Refining a nanobody against a bacterial coiled-coil protein

The surface this nanobody comes to cover is helical, a mix of acidic, polar and hydrophobic side chains on a bacterial coiled coil domain-containing protein. Every structure and binding effect described here is computed rather than measured.

Target sequence: MSVKEAFVRQTEEQIEEWQAQLDEFNRKLEEAEAQSKAEIENSIAQMEKTLEQALAMQEQVQKASENAWNDMSSATEKAYEQLKKGWEKALSRYE

Starting nanobody: QVQLQESGGGLVQAGGSLKLSCTASGLRIRFYSLGWFRQIARKKREFVASIDRRGSSTNYLDSVKGRFIISRDDAKNTLYLQMNSLKPEDTAVYYCAADFSSRRLLRGDEIDYWGQGTQVTVSS

This is the structural model for those sequences.
């Protein structure tokens, strides 16, 4: 397994977990009392933005050659770490 | 819990048309690649059509290309398959599928969610 393929597999697993958490938040929103809805909606909005960016990043990585990955990997990994931080912040808002 | 529910199947004469729907609950289809598969008795599920999460790329089984049109309506959380010029060989149970694998391959052994299936029968 190449270094690029290992990165894609690892981030895919994380993105799958993120999608499951977003689905859980959408279900929570449907059952929420009015006073809680705004917080859940804010978390969902941030989760959706983060997930869109993560999926777009994976598309670019999958299209890249192994040589192109050598040039882009450091920046891509840093961008991914920022997405993880944004996701964690969205979770912590909900308590 | 996630559910994909197909509807629109039935009996139709060759040359006819059907439109299948697949409505999701417990997930937002917006973030998924979606597809249709079909299963003829005692065979493995066969890929029919797929559409990426942006709706900009579609793929079709060669034998249905030009006759079937996959589409999605993310606001209604629903996937569609318009089937035109139906042939008896299109007779099968049709399943919708959702997959967010970064590989964008809708393969049967890598699908995250499946529907329960709807029967399409095309009489000669």
């Amino acid at each position: 397994m190449s270094v690029k393929e290992a990165f894609v597999r690892q981030t895919e697993e994380q993105i799958e977990e993120w999608q499951a958490q977003l689905d859980e938040f959408n279900r929570k929103l449907e059952e929420a009392e009015a006073q809680s809805k705004a917080e859940i909606e804010n978390s969902i909005a941030q989760m959706e933005k983060t997930l869109e960016q993560a999926l777009a990043m994976q598309e670019q990585v999958q299209k890249a050659s192994e040589n192109a990955w050598n040039d882009m990997s450091s920046a891509t990994e840093k961008a991914y770490e920022q997405l993880k931080k944004g996701w964690e912040k969205a979770l912590s808002r909900y308590e | 819990q996630v559910q994909l529910q197909e509807s629109g199947g039935g009996l139709v004469q060759a040359g006819g048309s059907l439109k299948l729907s697949c409505t999701a609950s417990g997930l937002r289809i917006r973030f998924y690649s979606l597809g249709w598969f079909r299963q003829i008795a005692r065979k493995k599920r066969e890929f029919v059509a797929s559409i990426d999460r942006r709706g900009s790329s579609t793929n079709y089984l060669d034998s249905v290309k030009g006759r079937f049109i996959i589409s999605r309506d993310d606001a209604k959380n629903t996937l569609y398959l318009q089937m035109n010029s139906l042939k008896p060989e299109d007779t099968a149970v049709y399943y919708c599928a959702a997959d967010f694998s970064s590989r964008r391959l809708l393969r049967g052994d890598e699908i995250d969610y499946w529907g329960q299936g709807t029967q399409v029968t095309v009489s000669s």

Residues are numbered sequentially along each chain, not by an antibody scheme. Each design changes one binder residue and is compared with the baseline, the best design so far. The first baseline is the starting nanobody, which cannot be placed reliably on the target.

Arg30→Ser, in the binder's CDR1 loop, is predicted to disfavor binding. A long, positive side chain becomes short and neutral, which may be a poor trade near an acidic surface. Neither version has a dependable pose, however, so no particular contact can be blamed.

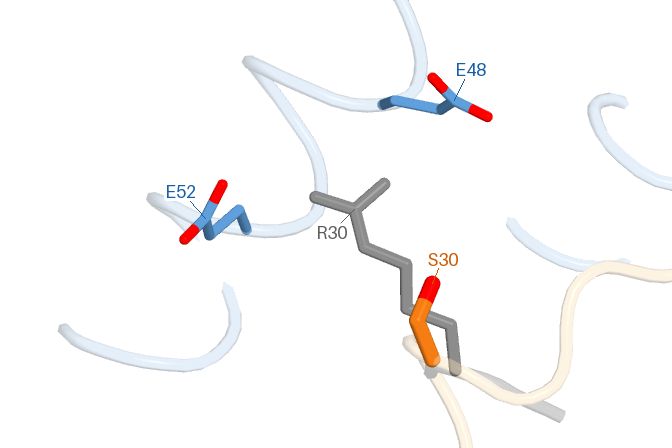
Arg30→Ser with target Glu48 and Glu52, showing the old side chain in gray, the new one in orange and target residues in blue. These views use one predicted model apiece and draw its polar contacts as dashes; the text counts only contacts that most of the models share.

With Gly26→Gln in CDR1, the modelled interaction is essentially undisturbed. Glutamine adds a polar side chain where there was none, but the placement stays uncertain and the baseline stands.

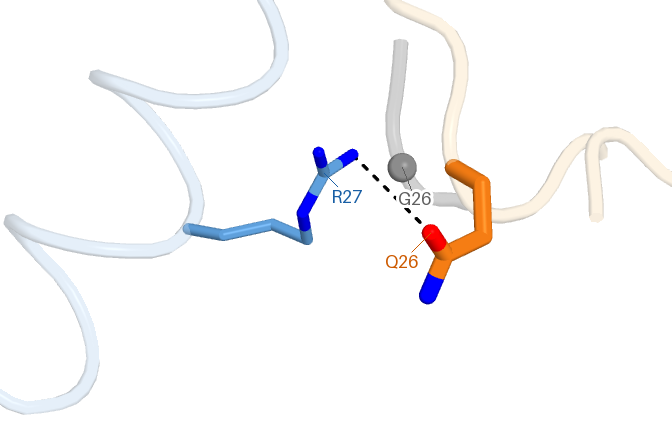
Gly26→Gln with target Arg27.

For Arg28→Gln, also in CDR1, the model expects binding to fall. Glutamine keeps much of arginine's reach but not its charge. Weaker attraction to the target is a possible cause, though there are no trustworthy contacts to confirm it.

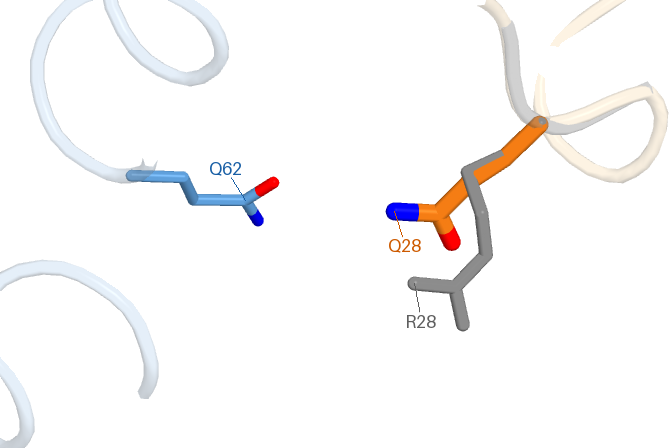
Arg28→Gln with target Gln62, the old binder laid onto the new pose.

The CDR1 variant Tyr32→Asp is predicted to lower affinity. An aromatic ring gives way to a carboxylate, which the target's acidic groups might repel. The pose remains unresolved, so this is only an inference.

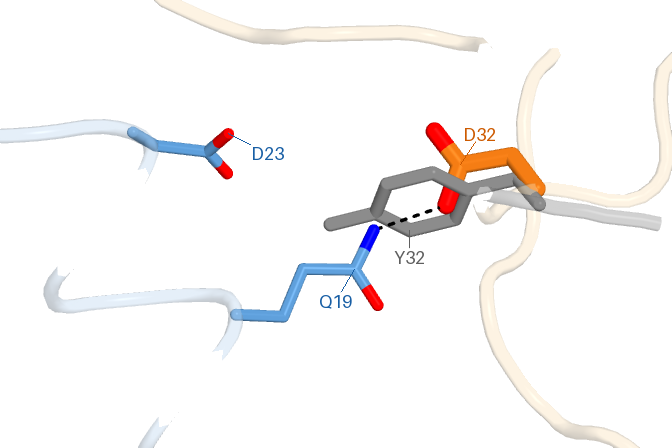
Tyr32→Asp with target Gln19 and Asp23.

Ser102→Phe, in CDR3, disfavors binding in the prediction. A large hydrophobic ring replaces a small hydroxyl-bearing side chain without settling the nanobody on the target, and the cause of the decline is unclear.

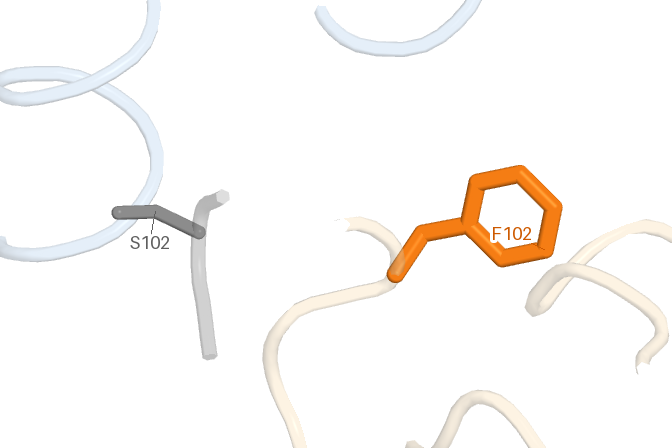
Ser102→Phe, the old binder laid onto the new pose, with no target residue close enough to draw.

Leu27→Phe in CDR1 undermines the computed interaction. The position stays hydrophobic but becomes bulkier and more rigid. Again, neither pose is firm enough to supply an explanation.

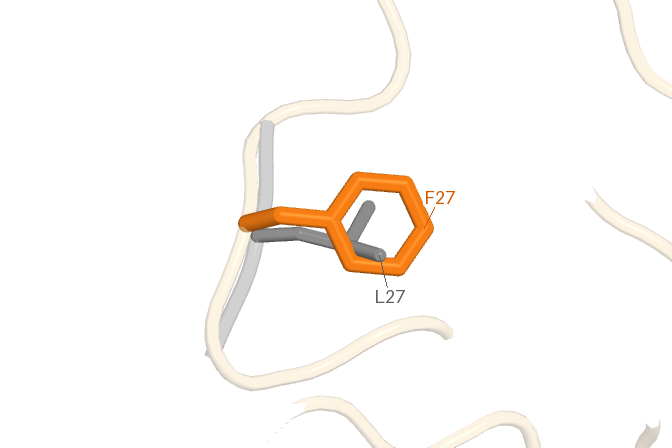
Leu27→Phe, the old binder laid onto the new pose, with no target residue near enough to show.

For Tyr32→Lys, the model expects binding to rise. The nanobody now takes up a well-defined position, with its Lys32 forming a salt bridge to target Asp23. Aspartate here fared worse than tyrosine and lysine fares better, which suggests that this position rewards a charge opposite to that of Asp23. This design becomes the baseline.

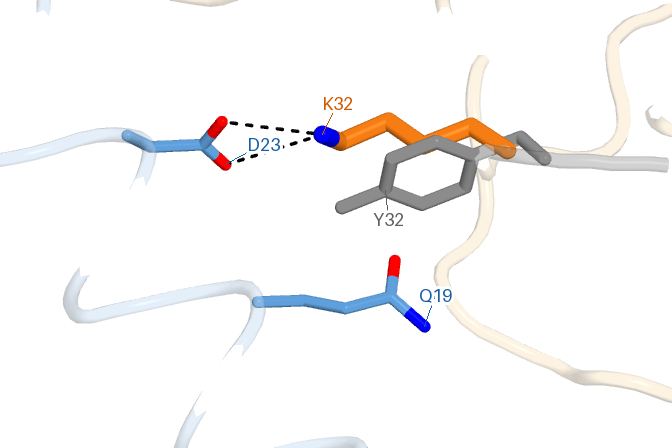
Tyr32→Lys with target Gln19 and Asp23.

Variant Phe31→Val, in CDR1, is predicted to lower affinity sharply. In the baseline, the ring nestles against target Leu22, Glu48, Leu51, Glu52 and Leu55. With valine, the pose becomes unreliable again. Both residues are hydrophobic, so size and shape probably matter: valine seems too short to span this leucine-rich patch.

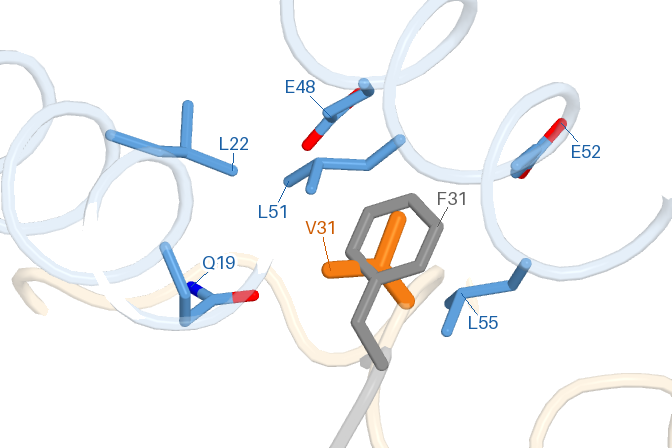
Phe31→Val with target Gln19, Leu22, Glu48, Leu51, Glu52 and Leu55.

Arg30→Trp strongly disfavors modelled binding. The arginine forms a salt bridge with target Glu48, which tryptophan cannot do, and the nanobody loses its defined placement. Since both small serine and bulky tryptophan fall short here, the likely requirement is positive charge on a long side chain.

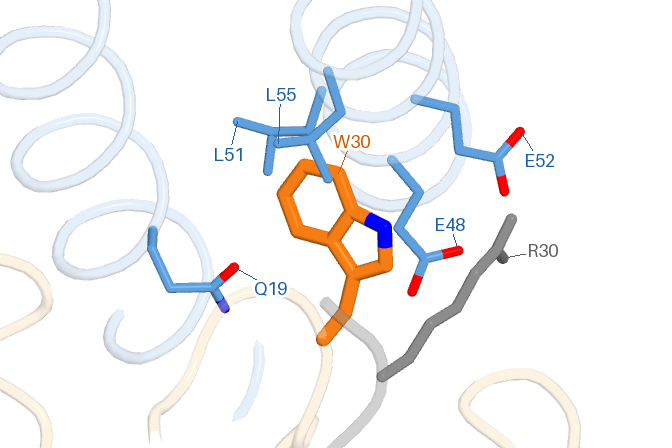
Arg30→Trp with target Gln19, Glu48, Leu51, Glu52 and Leu55.

With Ser101→Gly in CDR3, the predicted interaction is about as strong as before. Serine only grazes target Glu12 and Glu16, and glycine makes no lasting contact. Elsewhere, binder Phe100 loses its backbone hydrogen bond to target Gln19, and binder Arg103 its salt bridge to target Glu12. These losses have little apparent cost, but the change is not kept.

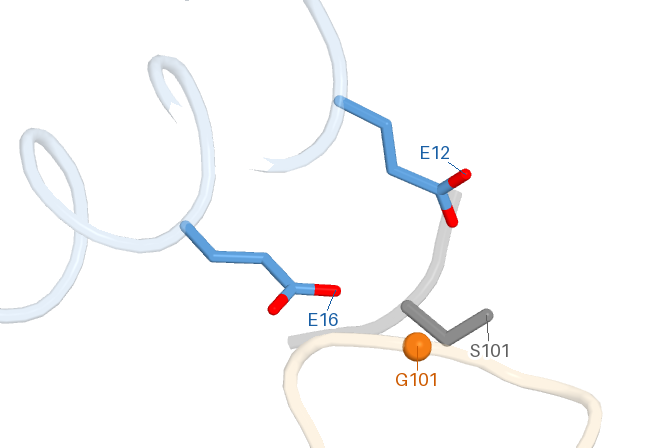
Ser101→Gly with target Glu12 and Glu16.

For Arg54→Ile in CDR2, binding is expected to rise. A salt bridge to target Glu59 is exchanged for hydrophobic contact with target Leu55. Neighboring binder Arg53 also leaves Glu59, gaining a salt bridge to target Glu12 and a hydrogen bond to target Gln58. Binder Phe31 gains a backbone hydrogen bond to target Gln19, while the binder's Phe100 and Gly26 lose theirs to target Gln19 and Arg27, respectively.

The benefit may come from covering Leu55, from the wider rearrangement, or both. Even on an acidic target, a salt bridge can be worth giving up. This design is the new baseline.

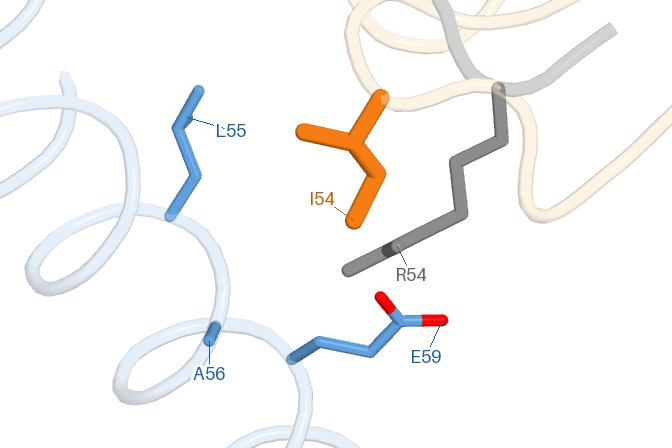
Arg54→Ile with target Leu55, Ala56 and Glu59.

The CDR2 variant Arg53→His is computed to lower affinity greatly. Histidine still lies against target Leu55, but the links to target Glu12 and Gln58 disappear, and binder Ile54 loses its own contact with Leu55. Shorter and mostly uncharged, histidine probably cannot match arginine's combination of a hydrophobic stem and a far-reaching charged tip.

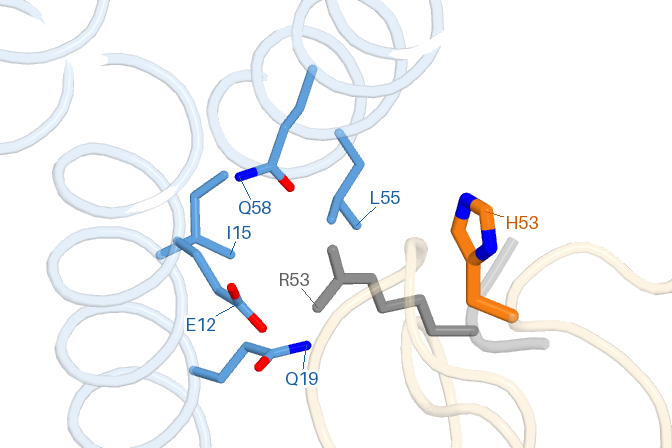
Arg53→His with target Glu12, Ile15, Gln19, Leu55 and Gln58.

Gly26→Gln, applied to the present baseline, has a neutral influence on predicted binding. Glycine and glutamine each just brush target Glu30, consistent with a position at the rim of the interface. Glycine stays.

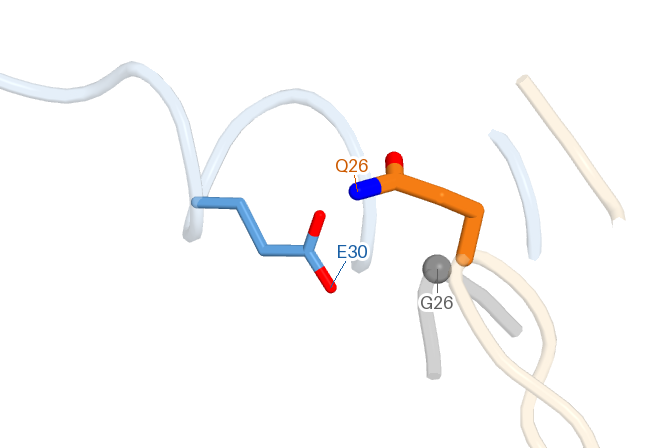
Gly26→Gln with target Glu30.

Ile29→Phe in CDR1 reinforces the modelled interaction. Neither side chain makes steady contact with the target, but binder Phe100 regains its backbone hydrogen bond to target Gln19. The effect is presumably indirect, perhaps because the larger ring alters how the loops sit. The change is carried into the baseline.

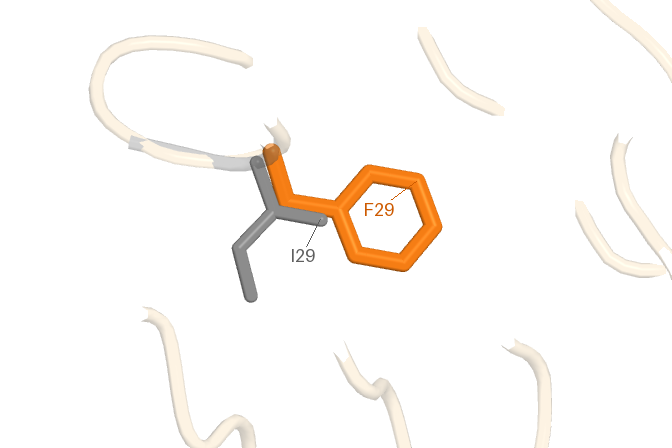
Ile29→Phe, with no target residue close enough to draw.

For Ser101→Asp, the model expects binding to fall. Where serine lightly touched target Glu12 and Glu16, aspartate brings a negative charge close to both. Glycine was tolerated here, so repulsion is a likelier cause than loss of the serine hydroxyl.

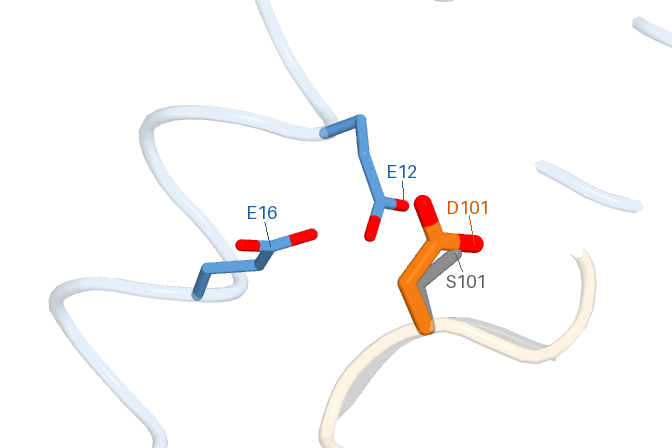
Ser101→Asp with target Glu12 and Glu16.

Variant Phe100→Pro, in CDR3, is predicted to enhance affinity. The phenylalanine's packing against target Glu16, Gln19 and Ala20 is lost, while the backbone hydrogen bond to Gln19 remains. Proline has no backbone NH, so its carbonyl must provide that bond. The contacts alone do not explain the gain, though proline may stiffen the loop in a suitable shape. This design becomes the baseline.

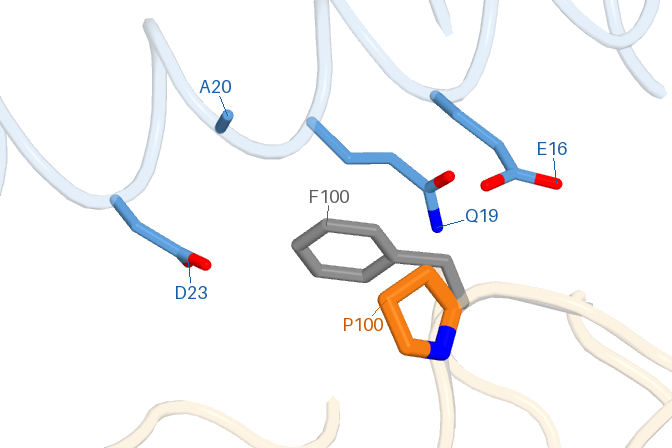
Phe100→Pro with target Glu16, Gln19, Ala20 and Asp23.

Made on this baseline, Gly26→Gln leaves the computed interaction undisturbed. Glycine has no persistent contact, and glutamine only skims target Arg27. So slight a touch seems to add nothing, and the change is not adopted.

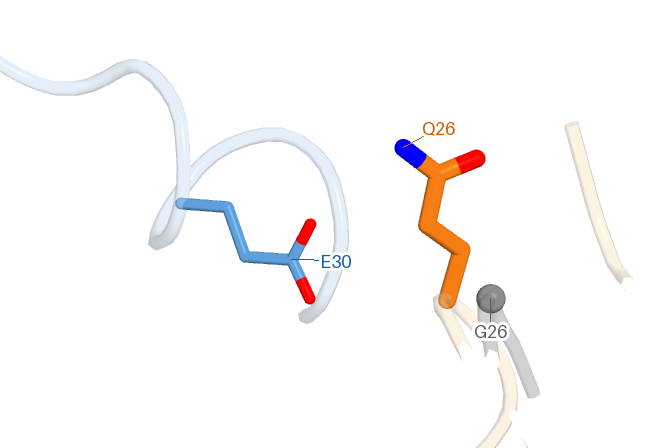
Gly26→Gln with target Glu30.

With Leu27→Arg, the predicted interaction is severely undermined. Leucine makes only glancing contact with target Asp23. Arginine presses against that residue and forms a salt bridge with it, but also approaches the target's own positive Arg27, and binder Arg28 loses its contact with target Asn26. Repulsion may outweigh the new bridge. Because uncharged phenylalanine also did worse here, the loop may simply depend on leucine's size and shape.

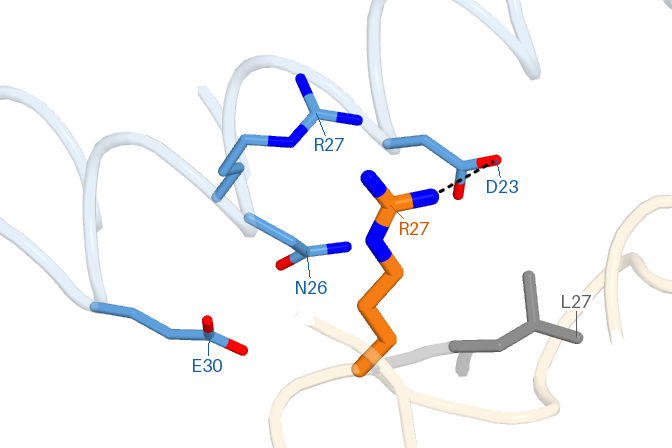
Leu27→Arg with target Asp23, Asn26, Arg27 and Glu30.

The best design overall is Ile29→Phe + Tyr32→Lys + Arg54→Ile + Phe100→Pro. It has a confidently modelled interface and is predicted to bind far better than the starting nanobody.

Final nanobody: QVQLQESGGGLVQAGGSLKLSCTASGLRFRFKSLGWFRQIARKKREFVASIDRIGSSTNYLDSVKGRFIISRDDAKNTLYLQMNSLKPEDTAVYYCAADPSSRRLLRGDEIDYWGQGTQVTVSS

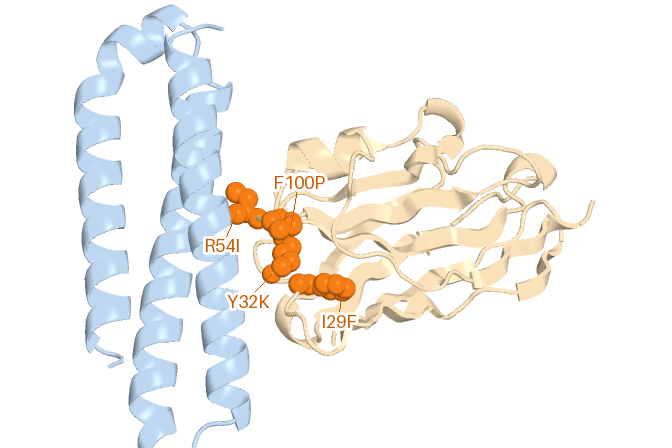
The whole final complex, with the target in pale blue, the binder in pale orange and the side chains that differ from the start as orange spheres.

For this target, the predictions favor hydrophobic cover for its leucines, flanked by well-placed positive charges. Binder position 31 needs a large ring such as phenylalanine across target Leu22, Leu51 and Leu55, and position 54 does better with isoleucine against Leu55 than with arginine. Around them, binder Lys32 pairs with target Asp23, binder Arg30 with target Glu48 and Glu52, and binder Arg53 with target Glu12 while also reaching Leu55 and Gln58.

The predictions also favor keeping binder Arg28 against target Asn26, and using proline at 100, whose backbone joins that of Phe31 in hydrogen bonding to target Gln19. Phenylalanine at 29 and leucine at 27 appear to help by shaping the loop. Binder Arg104 bridges to target Glu16 and binder Ser56 hydrogen bonds to target Glu59, but neither is tested, nor is binder Asp52, which sits near the like charge of Glu59.

The changes to avoid, by these predictions, are shrinking Phe31, removing the charge from binder positions 28, 30 or 53, placing acids at 32 or 101, and adding bulk at 27 or 102. Positive charge is favored where it meets an acidic partner without approaching target Arg27 or disturbing neighboring contacts.